The nanobody discussed here covers a mixed surface on the ribonucleases P/MRP subunit Pop8-like domain-containing protein from Strophariaceae: a hydrophobic patch around a short helix, neighbouring strands that offer hydrogen bonds, and a scattering of charged side chains.

Target sequence: MQTTFLKAENFYFRLKVAPPTKNDLAIRKTIADALSQSFGQTSAATFLDILWTSEDGKECVIRVQRGDATKVAAALASWKELPRLSVSNESAFLPSILPTNGGL

Starting binder: DVQLVESGGGSVQAGGSLRLSCAASGKLFNPLFKGWFRQAPGKEREGVAAGDPDDGSTYYADSVKGRFTVSLDNAENTVYLQMNSLKPEDTALYYCAAIVKVPPSPSHSQLIFYWGQGTQVTVSS

Structure prediction before any mutation:
């Protein structure tokens, strides 16, 4: 529970993953390496949470801080090694990028 | 089993206000999202407003910014939507929703959606 009304804004990316993997640690390391390559080693410590991975391992959804969203997107776009992580959708509103959104 | 129950819907004239409430019947563990969707007749369901239970940040659809306010009451297990300056285009069935992260098996992250049954909001001109 926060003792003050500090705000940290979240931002979400839906990523295509090639070759497929469900290994959250591998995805996390790839993103950290991409950030390090583009913006230096201290950027590898950028906050990252993996919220969902698809059953076939071809997609995932990640959460970052809003202030980091541009940096993360740029790092992934510049990343040319395997696994490739490409942004297929992005939003500040989590349900709009989830595959099971609106399951009513 | 957790159920989400909406209340506070009804009919109001344009310019009026309504306050929606959504209470969970049980404890939601590690929620990632608590918020509101709406669906007008013949239209797709759209996100309206949400709070992040972890950091307290909020999200609003552009069409409701400045008029609607979402708030979370973690102690009461309740999310609210204050709707001011209502317009006829706000007429819709409003749903409460929560998204919870399931503790993963070793390498696989999963989510569960909880949905309420919806509460009707009708705004007449």
């Amino acid at each position: 529970m926060q003792t003050t009304f500090l705000k940290a804004e979240n931002f979400y990316f839906r990523l295509k993953v090639a070759p497929p993997t469900k290994n959250d640690l591998a995805i996390r390391k790839t993103i950290a390496d991409a950030l390090s390559q583009s913006f230096g080693q201290t950027s590898a410590a950028t906050f990252l949470d993996i919220l969902w991975t698809s059953e076939d391992g071809k997609e995932c959804v990640i959460r970052v801080q809003r202030g980091d969203a541009t940096k993360v997107a740029a790092a992934l776009a510049s990343w040319k090694e395997l696994p490739r992580l490409s942004v297929s959708n992005e939003s500040a509103f989590l349900p709009s990028i989830l595959p099971t959104n609106g399951g009513l | 089993d957790v159920q989400l129950v909406e209340s506070g819907g009804g009919s109001v004239q344009a310019g009026g206000s309504l306050r929606l409430s959504c209470a969970a019947s049980g404890k939601l563990f590690n929620p990632l999202f608590k918020g509101w969707f709406r669906q007008a007749p013949g239209k797709e369901r759209e996100g309206v407003a949400a709070g992040d239970p972890d950091d307290g940040s909020t999200y609003y659809a552009d069409s409701v910014k400045g008029r609607f306010t979402v708030s979370l009451d973690n102690a009461e297990n309740t999310v609210y939507l204050q709707m001011n300056s209502l317009k006829p285009e706000d007429t819709a069935l409003y749903y409460c929703a929560a998204i919870v992260k399931v503790p993963p098996s070793p390498s696989h992250s999963q989510l569960i959606f909880y949905w309420g049954q919806g509460t009707q909001v009708t705004v007449s001109s």

All structures are predicted, and every binding outcome is computed from them rather than measured. Numbering runs sequentially along each chain, not by an antibody scheme. Swaps are always in the binder, and each variant is compared with its parent, the best design so far.

## Variant 1

What follows from F to M at position 33 and D to S at position 54?

The modelled interface deteriorates. In the parent, F33 of CDR1 rests against target F93 and P95, while D54 of CDR2 has no steady partner. Losing the aromatic ring is a plausible cause, but the swaps come together and the variant cannot be placed reliably.

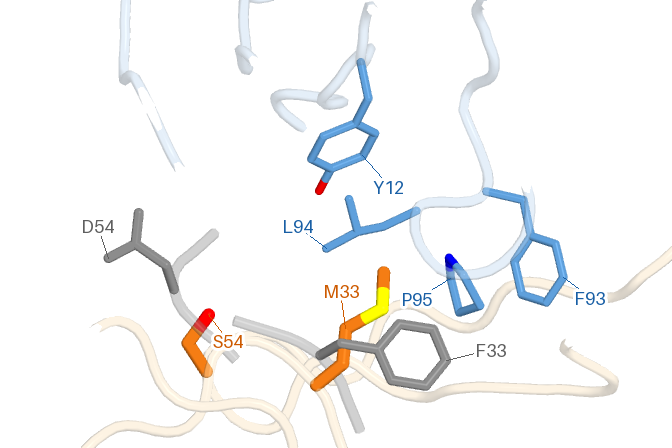
Swaps to M33 and S54 near target Y12, F93, L94 and P95, with old side chains gray, new ones orange and target residues blue. Throughout, dashed lines are the polar contacts of just the one model drawn; the description keeps to bonds found in a majority of the models.

## Variant 2

How about F to I at position 33, G to R at 56 and S to H at 107?

This is a poorer predicted binder, with no dependable pose. The parent's G56 and S107 only graze the target, so suspicion again falls on position 33, where branched isoleucine may fit target F93 and P95 less well than a flat ring.

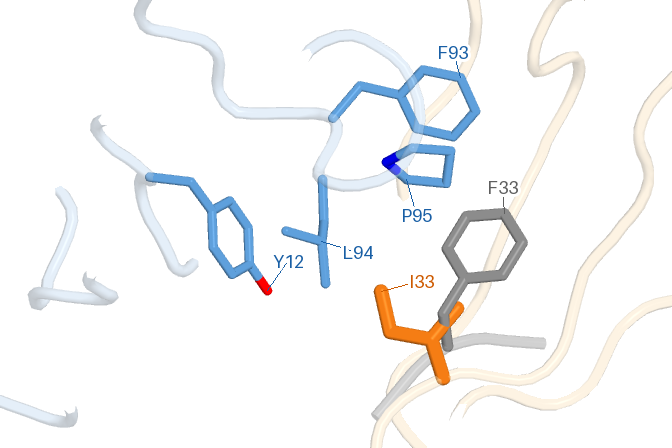
F to I at position 33, beside target Y12, F93, L94 and P95.

## Variant 3

Does S to G at position 57 matter?

Predicted binding is about the same, and the parent stays. The swap removes a small CDR2 side chain lying against target E9. That contact seems dispensable, although the variant's placement is uncertain.

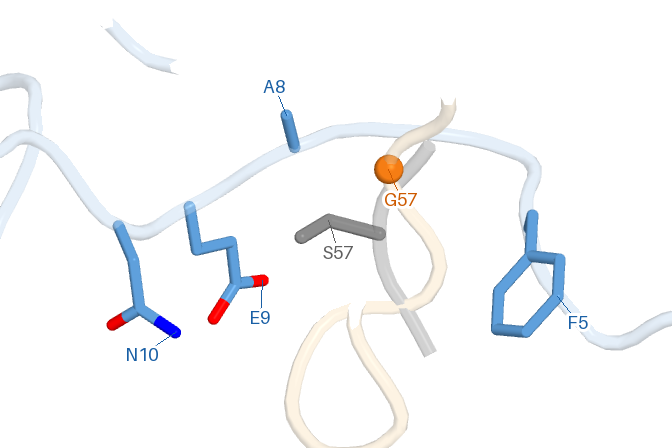
S to G at position 57, near target F5, A8, E9 and N10.

## Variant 4

What comes of T to L at position 58, Y to F at 59 and F to V at 113?

The modelled interface improves, making this the parent. Position 58, previously unengaged, gains a backbone hydrogen bond with target L6. F59 keeps the tyrosine's contact with target F93 and adds T3, F5 and A92, while position 113 in CDR3 trades target L98 for L104. Binder D54 also gains a hydrogen bond to target N10. No single swap can take the credit.

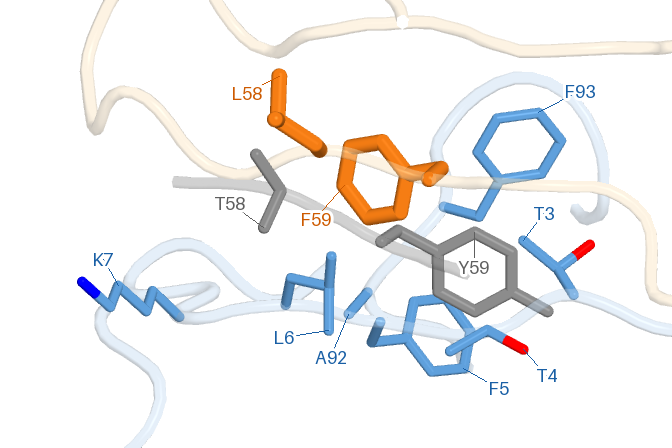
Swaps to F59 and L58, with target T3, F5, L6, A92 and F93.

## Variant 5

What does S to M at position 109 do?

The variant is predicted to bind far more weakly. S109 of CDR3 hydrogen-bonds to target D24, T53 and the I50 backbone while nestling against L51 and W52. Methionine lacks the hydroxyl and is probably too long for this site; no reliable pose emerges.

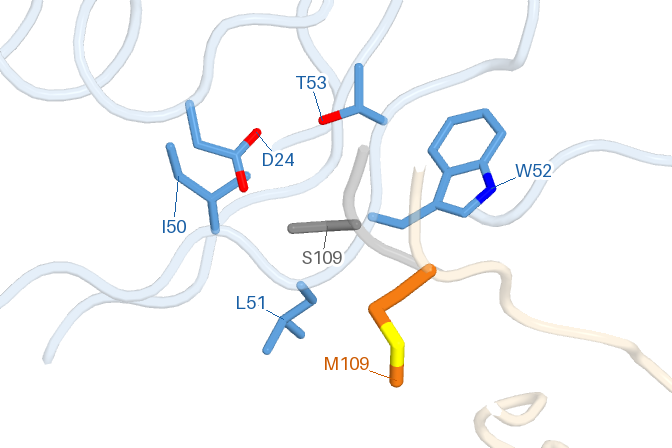
S to M at position 109, among target D24 and I50 through T53.

## Variant 6

How does the binder fare with L to I at position 111 and V to W at 113?

It is a better predicted binder, and both swaps carry forward. Where valine touched target L104, W113 spreads across P95, L98, N101 and G102, suggesting that a broad ring suits this patch. I111 keeps target W52 and L98 but gives up L51, and binder Q110 gains a hydrogen bond to the target's T53 backbone.

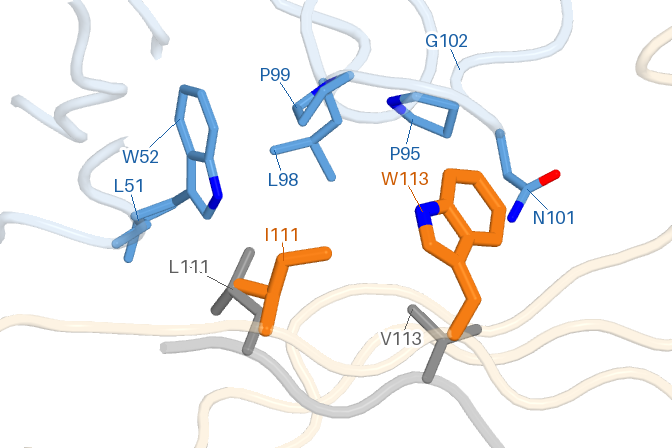
Swaps to I111 and W113, with target W52, P95, L98, N101 and G102.

## Variant 7

What happens with S to G at position 57, F to Y at 59 and S to Y at 107?

The modelled interface holds about level, so the parent stays. Y107 loses serine's backbone hydrogen bond with target D24, and G57 only brushes target A8. Y59 keeps target F93 and adds T3 and F5. These changes may offset each other or simply matter little.

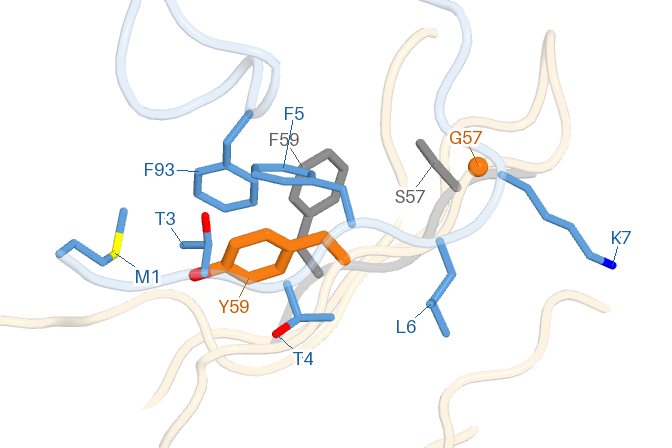
Swaps to Y59 and G57, near target T3, F5, L6, K7 and F93.

## Variant 8

And D to Y at position 54, S to Q at 107 and S to K at 109?

The modelled interface deteriorates sharply. None of the new residues finds a steady partner, so hydrogen bonds from these positions to target N10, D24, I50 and T53 vanish. Given the methionine result, a long side chain at 109 is a likely contributor.

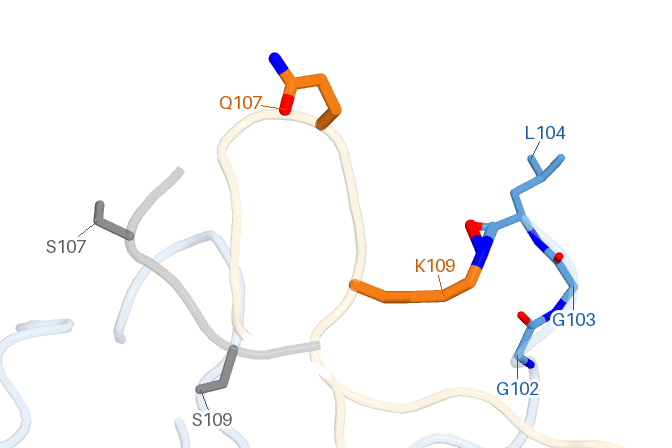
Swaps to K109 and Q107, with the old binder laid onto the new pose near target G102, G103 and L104.

## Variant 9

What if F to Y at position 59 and S to Y at 107 come without the glycine?

Predicted binding hardly changes, and neither swap is kept. Either ring at 59 lies against target F93. Y107 again gives up the backbone bond with target D24, which suggests that this bond contributes little.

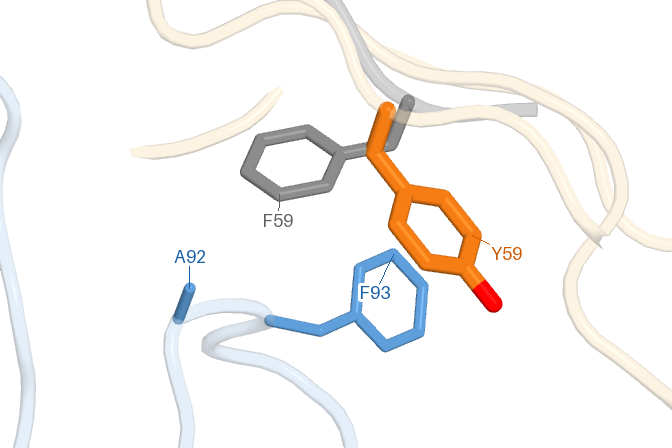
F to Y at position 59, beside target A92 and F93.

## Variant 10

Where do H to K at position 108 and W to Y at 113 lead?

They give a much poorer predicted binder. Position 108 exchanges contact with target K22 for a salt bridge to E55. Y113 retains only target L98, and binder Q110 loses its bond to target T53. The smaller ring may cost more than the charge pair returns, though neither swap is tested alone.

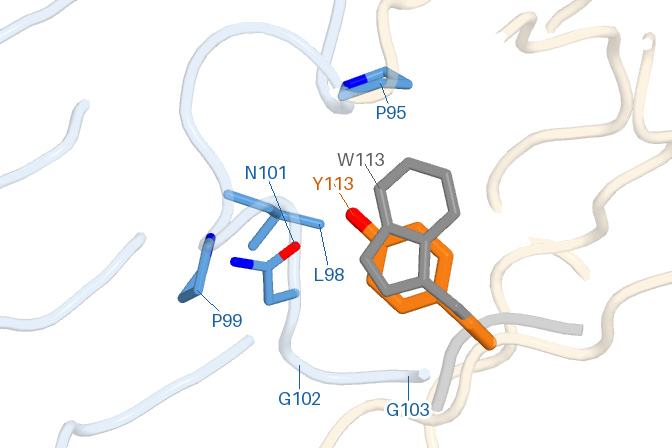
W to Y at position 113, with target P95, L98, N101 and G102.

## Variant 11

What is the effect of D to E at position 52 with F to Y at 59?

The variant is predicted to bind more weakly. E52 in CDR2 preserves the hydrogen bonds to target N10 and Y12, Y59 stays on target F93, and binder D54 even gains a salt bridge to target R63. Binder W113 slips off target N101, but the contacts offer no clear explanation.

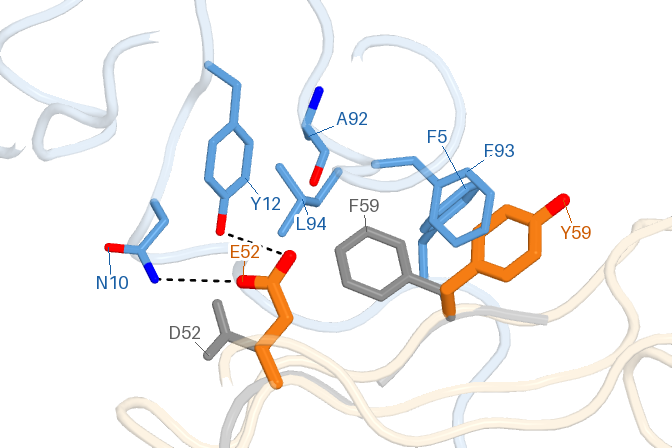
Swaps to E52 and Y59, near target N10, Y12, A92 and F93.

## Variant 12

How do D to I at position 55, Q to L at 110 and W to M at 113 play out?

The modelled interface deteriorates greatly, leaving the pose uncertain. In the parent, D55 hydrogen-bonds to the target backbone at E9 and N10, and Q110 does so at T53. Hydrocarbon side chains cannot replace those bonds, and methionine lacks tryptophan's broad face. Any of these losses could matter.

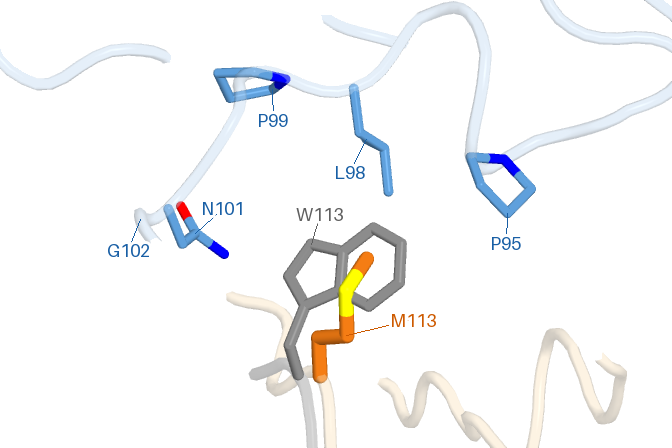
W to M at position 113, with target P95, L98, N101 and G102.

## Variant 13

Does P to R at position 103 make a difference?

The variant is predicted to bind more tightly and becomes the parent. Neither residue contacts the target steadily here, so the cause is unclear. Binder Q110 gains a hydrogen bond to target W52, while binder W113 loses target N101. Perhaps removing the rigid proline lets CDR3 settle differently.

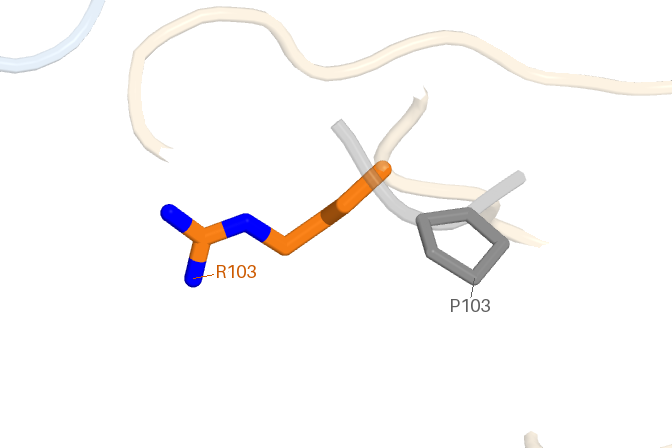
P to R at position 103, with no target residue close enough to draw.

## Variant 14

What about L to P at position 32, A to S at 50 and H to N at 108?

This is a far poorer predicted binder, with no trustworthy placement. The parent's L32 touches target L51 and L94, its H108 hydrogen-bonds to target T53, and its A50 scarcely reaches target F93. Proline could disturb both CDR1's shape and its packing, but its effect is not isolated.

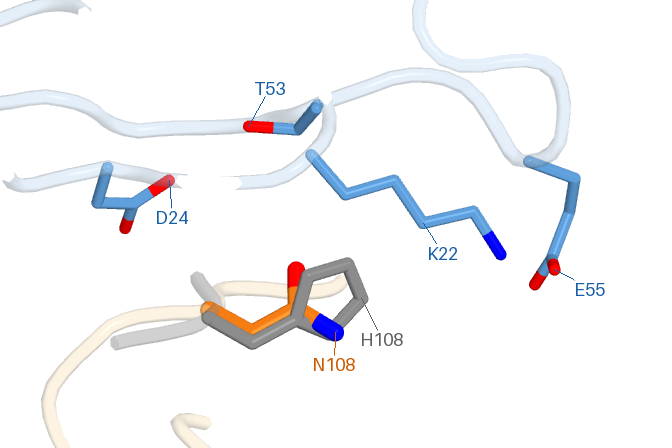
H to N at position 108, near target K22, D24, T53 and E55.

## Variant 15

What does F to Y at position 59 do alone?

The modelled interface is essentially unchanged, and the parent keeps F59. Tyrosine loses target A92 but holds F93, so the extra hydroxyl appears to be tolerated without adding anything.

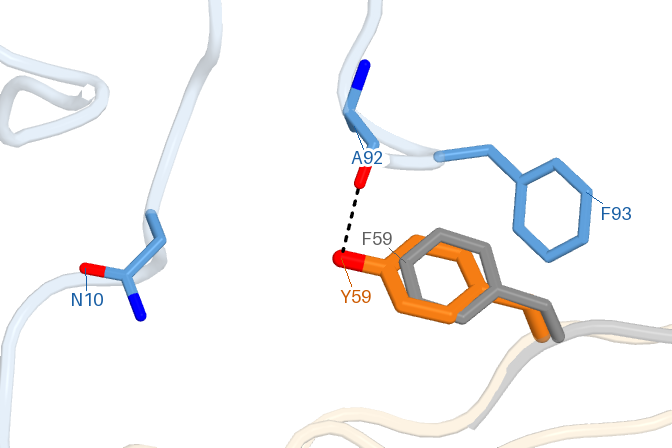
F to Y at position 59, with target N10, A92 and F93.

## Variant 16

How does I to S at position 99 turn out?

The design is predicted to bind much more weakly. I99, at the start of CDR3, sits against target L94 and L98. Small, polar serine probably leaves those leucines poorly covered, though the variant yields no firm pose to inspect.

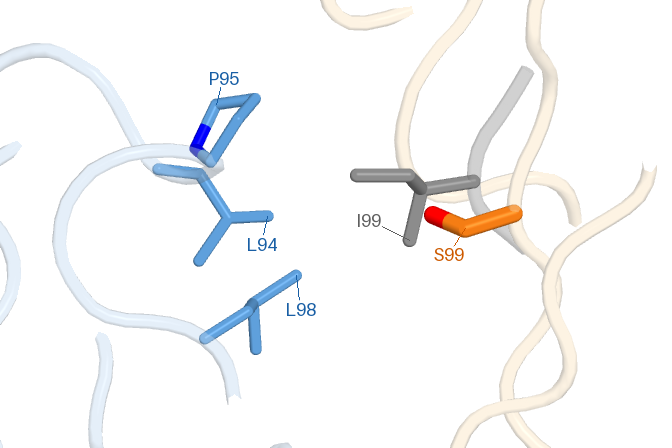
I to S at position 99, beside target L94, P95 and L98.

## Variant 17

What results from S to G at position 57 and H to R at 108?

The modelled interface improves, and both swaps are kept. Like histidine, R108 hydrogen-bonds to target T53, but it also reaches that residue's backbone and forms a salt bridge with target E55, despite lying against the target's positive K22. G57 merely skims target K7 and A8. Earlier variants carrying G57 made little difference, so arginine is the likelier contributor.

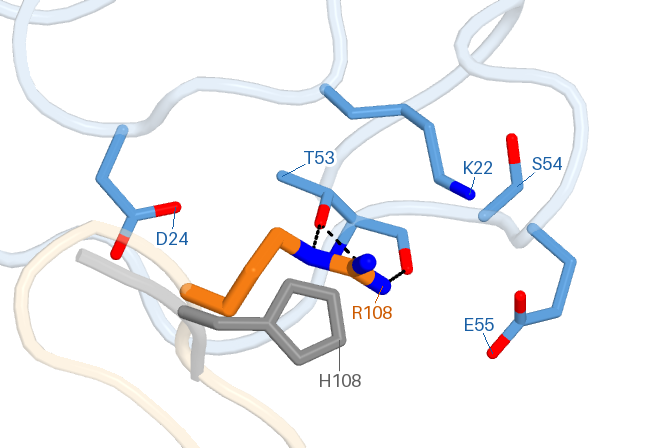
H to R at position 108, among target K22, D24, T53, S54 and E55.

## Variant 18

What happens after L to G at position 58, R to K at 103 and S to R at 109?

The result is a much poorer predicted binder. In this parent R103 forms a salt bridge with target D24, which K103 lacks. R109 pairs with D24 instead, but loses serine's hydrogen bond to the target's I50 backbone. G58 drops faint contacts with target F5 and L6. Bulk at 109 is again a reasonable suspect.

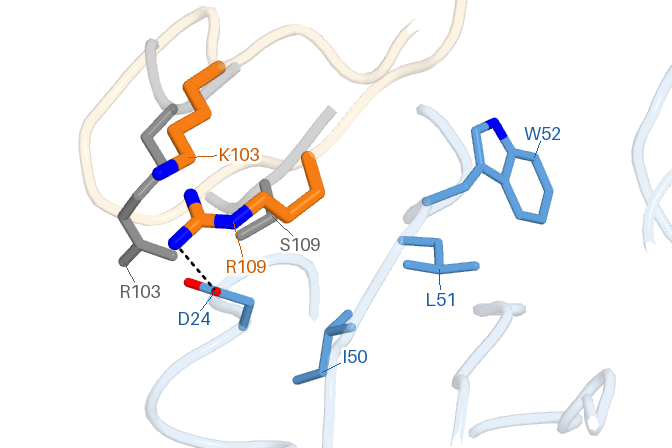
Swaps to R109 and K103, near target D24, I50, L51 and W52.

## Variant 19

How do F to W at position 33 and Q to W at 110 fare?

The modelled interface deteriorates markedly, and the binder shifts. W33 adds target L94 to its contacts, but W110 leans on target E55 in place of glutamine's hydrogen bonds with the L51 and T53 backbone. Binder D52 also loses its bond to target Y12. The larger rings may push the surfaces out of alignment.

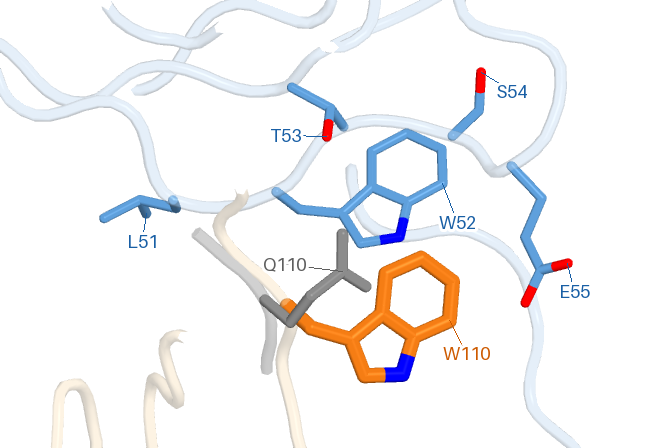
Q to W at position 110, alongside target L51 through E55.

## The resulting design

Variant 17 is the best overall, a far better predicted binder than the start, with a confidently modelled interface. Its accumulated swaps give it G57, L58, F59, R103, R108, I111 and W113.

Final binder: DVQLVESGGGSVQAGGSLRLSCAASGKLFNPLFKGWFRQAPGKEREGVAAGDPDDGGLFYADSVKGRFTVSLDNAENTVYLQMNSLKPEDTALYYCAAIVKVRPSPSRSQIIWYWGQGTQVTVSS

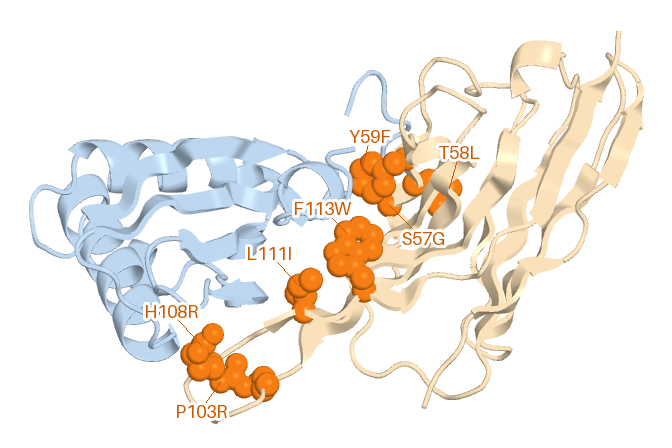
The final complex, with the target pale blue, the binder pale orange and side chains that differ from the start as orange spheres.

## What the target wants

The predictions favor hydrophobic cover for target F93, L94, P95 and L98. The binder supplies it with leucine at 32, phenylalanine at 33, either phenylalanine or tyrosine at 59, isoleucine at 99 and 111, and a broad tryptophan at 113.

Along target I50 to T53, they favor a small serine at binder position 109, flanked by hydrogen-bonding R108 and Q110. Positive K101, R103 and R108 on the binder meet target D49, D24 and E55 respectively, while binder aspartates at 52, 54 and 55 hydrogen-bond around target N10.

The clearest things to avoid are a long side chain at 109 and a small polar one at 99. With less certainty, because the swaps come in groups, the predictions also disfavor replacing F33, shrinking W113, putting proline at 32, or making positions 55 and 110 hydrophobic.